Client: The target is an HTH arsR-type domain-containing protein, and the site mixes positively charged side chains with small polar residues and a little nonpolar surface. How does a minibinder satisfy those charges and still fit closely?

The target sequence is MVNAFKVLSHPIRFRIVEILASGEHRSGTLSDAITGNYGVSRAGVSKHLAILRNEGWIDYHGDASSRWYFLTSEVWSKIDVDVSWLKYLWERRSNYIGE

The 79-residue starting binder is DEEEEEEELLAAFLEFLLKFKVRFEENGSDDDIVTDFIDAFAKFLKKNVKSKKLRKILSSFFINLISFFIDIYDEDEEQ

Backbone model:
Amino acid sequence: MVNAFKVLSHPIRFRIVEILASGEHRSGTLSDAITGNYGVSRAGVSKHLAILRNEGWIDYHGDASSRWYFLTSEVWSKIDVDVSWLKYLWERRSNYIGE
Amino acid sequence: DEEEEEEELLAAFLEFLLKFKVRFEENGSDDDIVTDFIDAFAKFLKKNVKSKKLRKILSSFFINLISFFIDIYDEDEEQ
């Protein structure tokens, strides 16, 4: 299980999530936006899409000739869980020290 | 037997990797080849591996291996 901070730590994956936060996009549109700004091949973009999809952050629909990517409904809860874990540890730090 | 099933799974895994390598080298970094092979491998796993946990481990391993190949290809093309 890979935490949200690791998923978002790569600039290309962060950019993909930013783009998809505004709505669904075709794989070609994502590839054009990323390759134009990050010095990466189309296969490199597809690699990051595969990583995000394997971790459950994004998915696609459509036919084989046109894939439309979107953020899954669970993406924000995945981020919140990892942030909340750190906040929980911070909150408990004062109880641990005060004993 | 269990050893024969493991050998068949390994053989299929290597076949997917070899087919990916050939198609990728023929087409370069063409648009949907990566997604096509990952989806085909995921379908194979769903039919042949019952454990959801093992299927995720194997999918992640496959993605990691083709990612190394893509990264090497990208370095060569950018020279």

Consultant: We can follow that through variants, each compared with the running best, which at first is the starting design. All structures and shifts in binding here are computed predictions, unconfirmed by measurement.

Client: What does D39G, in the binder's second helix, do?

Consultant: It is predicted to destabilize the complex greatly. The binder's Asp39 makes a salt bridge with target Arg53, and both hydrogen-bonds to and rests against target Tyr60. With glycine, no reliable binding arrangement emerges. Losing the carboxylate is a likely cause, and glycine may also loosen the helix.

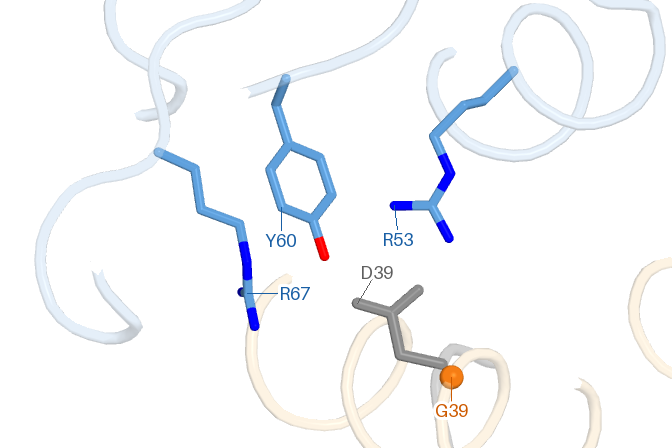
D39G is laid onto the earlier pose, with the old side chain gray, the new residue orange, and target Arg53, Tyr60 and Arg67 blue. Throughout, dashed lines are the polar contacts of just the one model drawn; the description keeps to bonds found in a majority of the models.

Client: What about F24W in the first helix, with V34T in the second?

Consultant: The calculation strongly disfavors the pair. Binder Phe24 and Val34 both lie against target Ala43, and Val34 also meets target Ser46. The variant cannot be placed with confidence. Tryptophan adds bulk and threonine adds polarity, and either might disturb this fit.

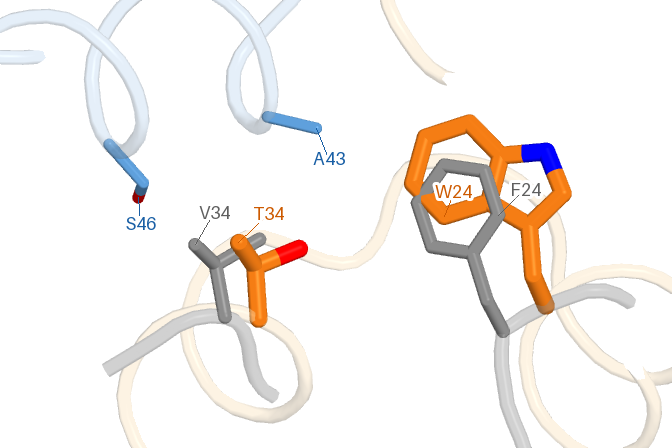
F24W and V34T are shown with target Ala43 and Ser46.

Client: And E78N, at the end of the third helix?

Consultant: Predicted binding is essentially unchanged. Both glutamate and asparagine only graze target Gly39, so little seems to be gained or lost here. The starting design remains the running best.

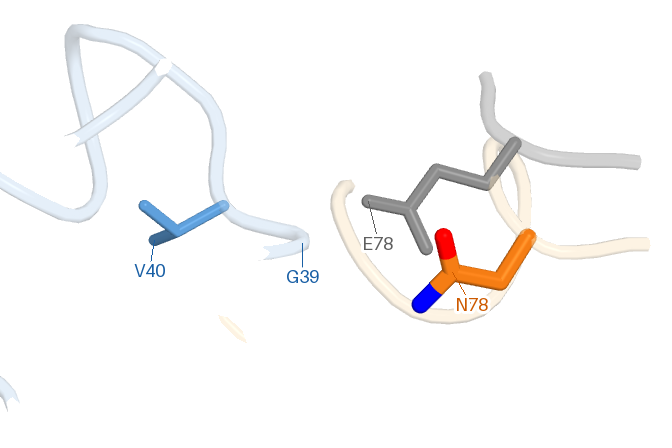
E78N is shown with target Gly39 and Val40.

Client: How does D39H fare alongside S59D in the third helix?

Consultant: This variant is predicted to weaken binding sharply. It has no dependable pose. Histidine cannot supply the negative charge that binder Asp39 offers target Arg53, whereas binder Ser59 only brushes target Asn54. Given D39G, I suspect position 39, though the changes are not separated.

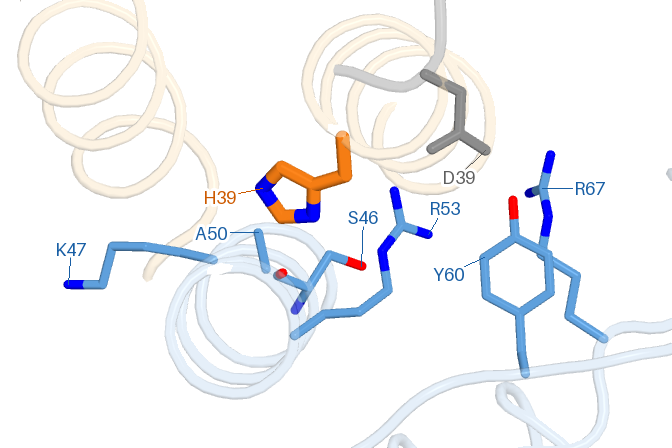
D39H is overlaid on the earlier pose, near target Arg53, Tyr60 and Arg67.

Client: What happens with I70V in the third helix?

Consultant: The calculation has no real preference. Valine, one carbon smaller, sits against target Ala43 as isoleucine does. Elsewhere, binder Asp32, Ile33 and Val34 gain contacts with target Tyr69, Ala43 and Ser46 respectively, while binder Ser60 loses its hydrogen bond to target Asn54. The change is not kept.

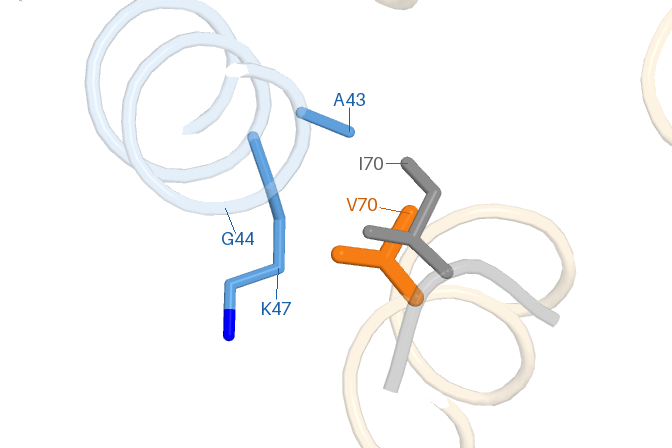
I70V is shown with target Ala43, Gly44 and Lys47.

Client: Suppose V34L and D39N come with I63T in the third helix?

Consultant: Together they are predicted to destabilize the complex severely. No convincing pose remains. Asparagine removes the charge facing target Arg53, leucine needs more room by target Ala43 and Ser46, and threonine offers target Asn54 less packing surface. Any of these could contribute.

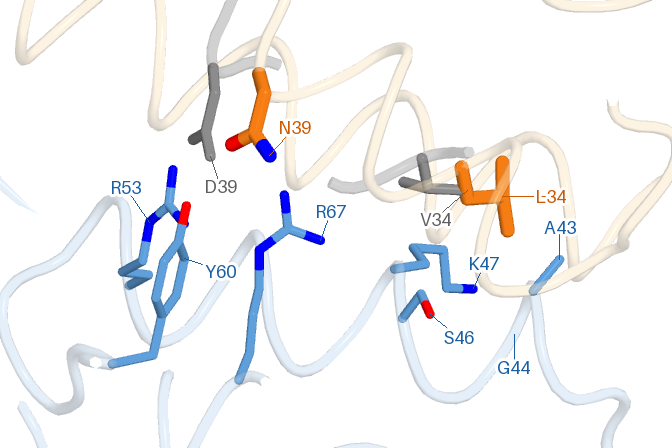
D39N and V34L are laid onto the earlier pose, near target Ala43, Ser46, Arg53 and Tyr60.

Client: What about D31F, in the loop before the second helix, with D36W in that helix?

Consultant: They are heavily disfavored by the calculation. Binder Asp31 hydrogen-bonds through its backbone to target Ser46, and binder Asp36 forms a salt bridge with target Arg67. The variant's placement is uncertain. Trading acids for large aromatic rings probably sacrifices charge pairing and may crowd the site.

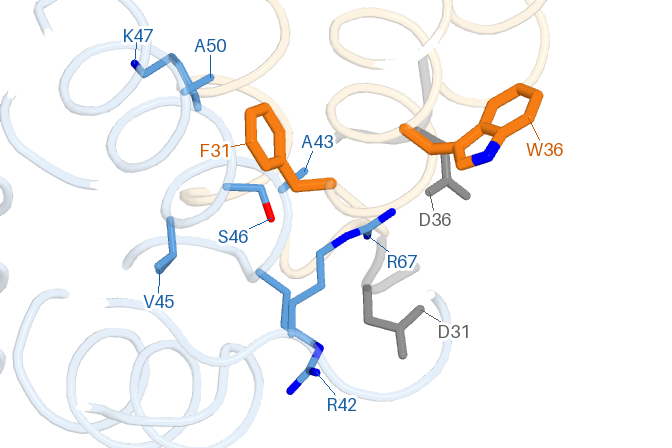
D31F and D36W are overlaid on the earlier pose, near target Arg42, Ser46 and Arg67.

Client: And S29D with D31E, both in that loop?

Consultant: The pair is predicted to strengthen binding, and becomes the running best. Where binder Ser29 hardly meets the target, Asp29 lies against target Ser41 and Arg42 and hydrogen-bonds to the backbone of target Arg42 and Ala43. Binder Glu31 keeps the backbone bond to target Ser46, adds a salt bridge to target Arg42, and nestles against target Gly28 and Ser31. Binder Thr35 also gains a hydrogen bond to target Tyr69. Glutamate's longer reach plausibly helps, but neither change is isolated.

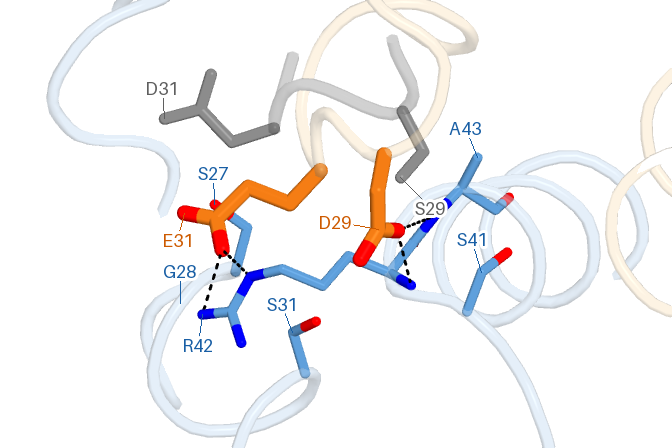
S29D and D31E are shown with target Gly28, Ser31, Ser41, Arg42 and Ala43.

Client: What does E78N do on this background?

Consultant: Here it is predicted to stabilize the complex, and it is carried forward. Binder Glu78 has no lasting contact, while Asn78 touches target Gly39 and hydrogen-bonds to its backbone. An amide can donate a hydrogen bond, which a carboxylate cannot. The same change is neutral in the starting design, so the altered loop may affect how this end sits.

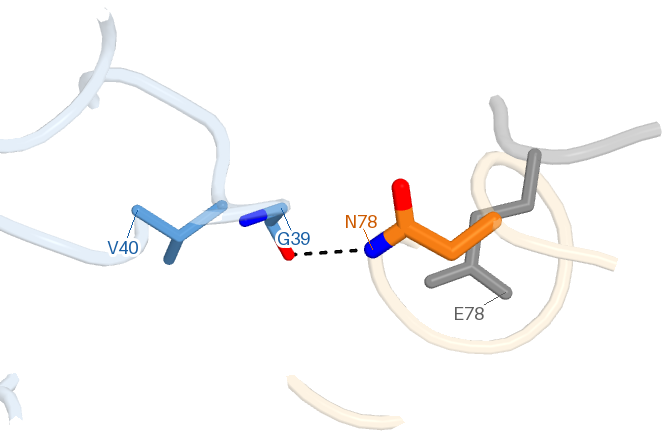
E78N is shown beside target Gly39 and Val40.

Client: How about F24L, T35V and I70V, one in each helix?

Consultant: The calculation favors the combination, and all three are kept. Binder Val35 retains threonine's packing against target Tyr60 and Arg67 but gives up the hydrogen bond to target Tyr69. Binder Val70 meets target Lys47 as well as Ala43, while binder Leu24 largely withdraws from Ala43. These contacts do not clearly explain the gain.

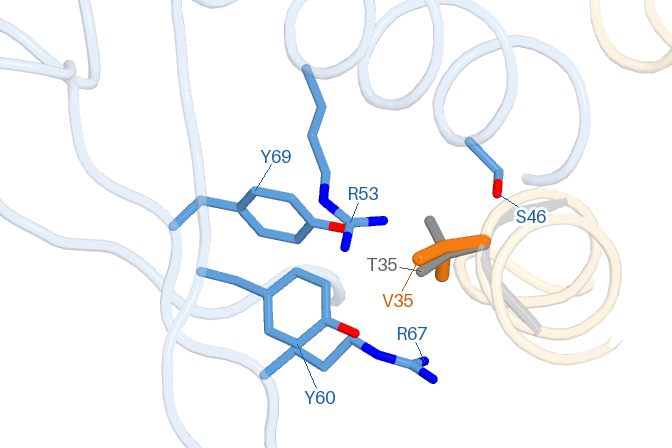
T35V is shown with target Tyr60, Arg67 and Tyr69.

Client: What follows from G28A in the loop, with I63V?

Consultant: This variant is predicted to weaken binding. Binder Ala28 gains a backbone-to-backbone hydrogen bond with target Ala43, which glycine only skims, but binder Val63 loses isoleucine's contact with target Asn54. Binder Asp29 also loses its bond to the target Arg42 backbone, and binder Tyr73 leaves target Ser41. Valine may be too short at position 63, though the loop change could share the blame.

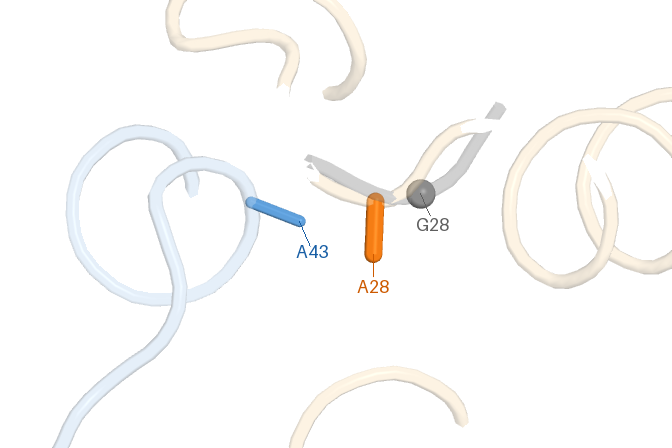
G28A is shown with target Ala43.

Client: And D30R, E31D and V35S together?

Consultant: Predicted stability stays about level, so the running best stands. Binder position 30 remains peripheral. Binder Asp31 keeps the salt bridge to target Arg42 and hydrogen-bonds to target Ser31, but packs less widely and loses target Ser46. Binder Ser35 exchanges packing on target Tyr60 for hydrogen bonds to target Tyr69 and, through its backbone, Ser46. New contacts from binder Asp32 and Ile33 may help offset the losses.

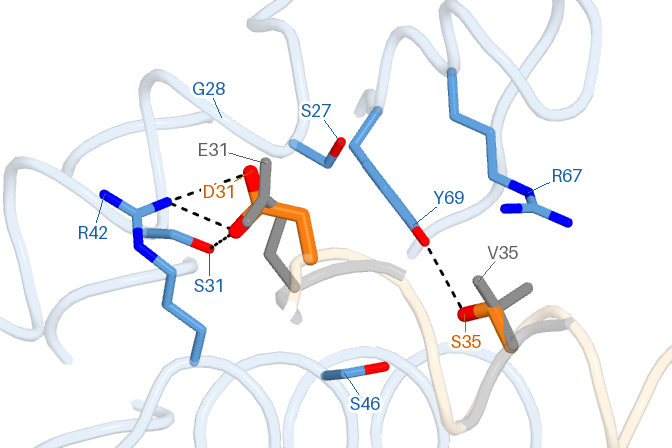
E31D and V35S are shown with target Ser31, Arg42, Ser46, Arg67 and Tyr69.

Client: What about G28S, with I33L early in the second helix?

Consultant: The calculation disfavors them. Binder Ser28 gains a backbone bond with target Ala43, and binder Val35 one with target Ser46. However, binder Leu33 loses most of isoleucine's contact with Ala43, and binder Val70 leaves it too. As with the G28A variant, binder Asp29 and Tyr73 lose contacts. Poorer packing around target Ala43 may outweigh the added bonds.

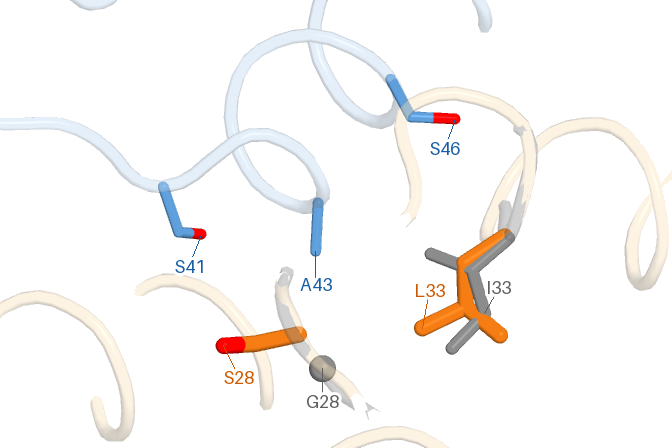
G28S and I33L are shown with target Ser41, Ala43 and Ser46.

Client: How do D30I and N78H fare?

Consultant: They are predicted to weaken binding greatly. Binder His78 loses asparagine's hydrogen bond to target Gly39, and binder Ile30, like the aspartate before it, scarcely reaches the target. The whole binder shifts: its Asp29 leaves target Arg42 for a salt bridge with target Arg26, and its Glu31 slips off target Gly28. Either change could drive that movement.

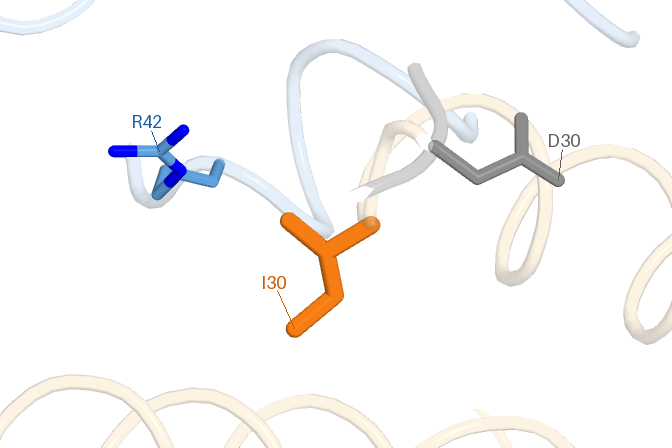
D30I is shown near target Arg42, with the old binder laid onto the new pose.

Client: What about E31R and D32A in the loop?

Consultant: The pair is predicted to destabilize the complex markedly. Binder Glu31 pairs with target Arg42, while binder Asp32 pairs with target Arg67 and hydrogen-bonds to target Ser27. The variant finds no trustworthy pose, probably because one negative charge is reversed and the other removed beside these arginines.

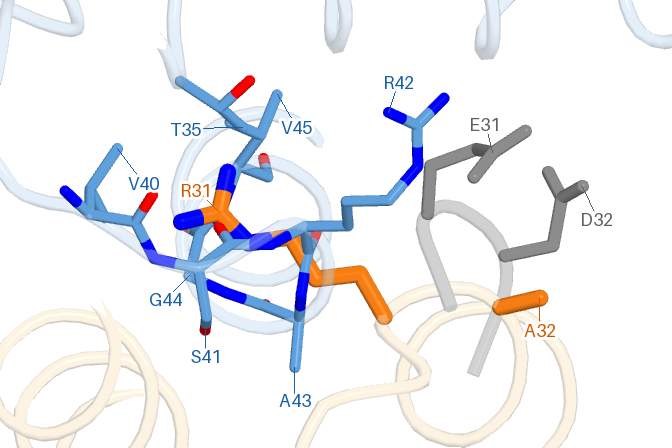
E31R and D32A are laid onto the earlier pose, near target Ser41, Arg42 and Ala43.

Client: And I38V in the second helix, with I63L?

Consultant: This variant is predicted to strengthen binding, and becomes the running best. Binder Leu63 keeps contact with target Asn54 and extends onto target Ala50 and Ile51, a nonpolar patch that suits leucine. Binder Val38 loses only a glancing contact with Ala50. Binder Val35 trades target Tyr60 for Ala50, and binder Gly28 and Val35 gain backbone bonds to target Ala43 and Ser46 respectively. Leucine is the likelier contributor, though it is not isolated. Binder Asp29 again loses its bond to the target Arg42 backbone, so that bond appears dispensable.

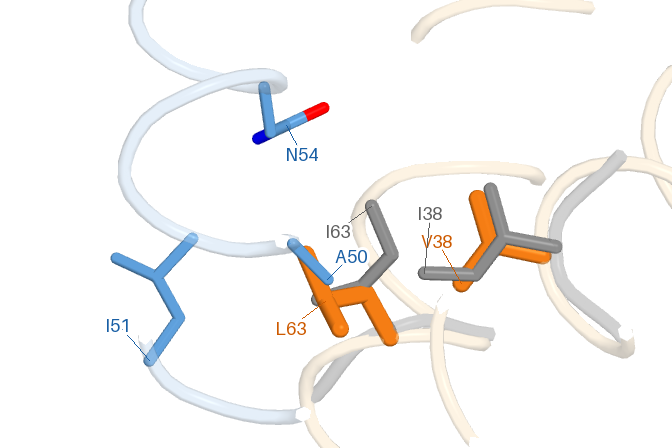
I63L and I38V are shown with target Ala50, Ile51 and Asn54.

Client: What does V35K do, with Y73F in the third helix?

Consultant: The calculation strongly disfavors that pair. Binder Val35 fits against target Ala50 and Arg67, and binder Tyr73 against target Ser41, but the variant has no well-defined placement. A long, positive lysine beside Arg67 is a plausible problem, although the missing tyrosine hydroxyl may also matter.

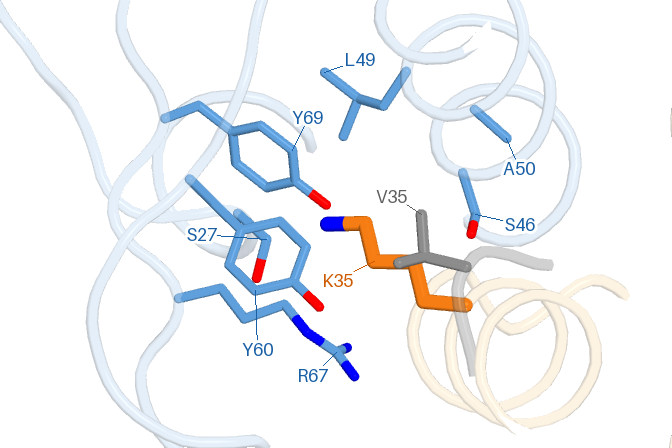
V35K is overlaid on the earlier pose, near target Ser46, Ala50, Tyr60 and Arg67.

Client: Which design is best overall?

Consultant: The one carrying F24L, S29D, D31E, T35V, I38V, I63L, I70V and E78N, which is predicted to bind far more strongly than the start.

Its sequence is DEEEEEEELLAAFLEFLLKFKVRLEENGDDEDIVVDFVDAFAKFLKKNVKSKKLRKILSSFFLNLISFFVDIYDEDENQ

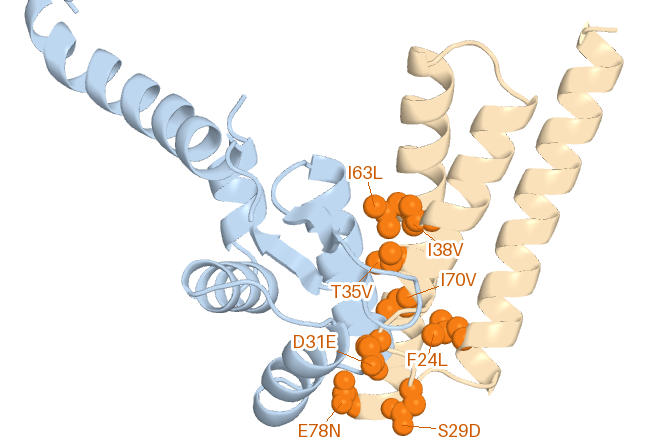
The final complex shows the target in pale blue and the binder in pale orange, with side chains that differ from the start as orange spheres.

Client: So what does this target want from a binder?

Consultant: The predictions favor acids facing its positive charges: binder Glu31 at target Arg42, binder Asp32 and Asp36 at target Arg67, binder Asp39 at target Arg53 and Arg67, and binder Asp71 at target Lys47. Asp39 has the most direct support, since replacing it alone is strongly disfavored.

Between those charges, they favor modest aliphatic side chains. Binder Ile33, Val34, Val35 and Val70 cover the surface around target Ala43, Lys47 and Ala50, while binder Leu63 reaches target Ile51 and Asn54. Small polar residues also seem tolerated at binder position 35. Hydrogen bonds complete the fit, from the binder's backbone to target Ser46, and from binder Ser60, Asp74 and Asn78 to target Asn54, Ser41 and Gly39 respectively.

The predictions argue against removing or reversing the paired acids. With less certainty, because the changes come in groups, they also argue against lysine at binder position 35, shorter side chains at 63, and replacing binder Gly28, Ile33, Val34 or Asn78.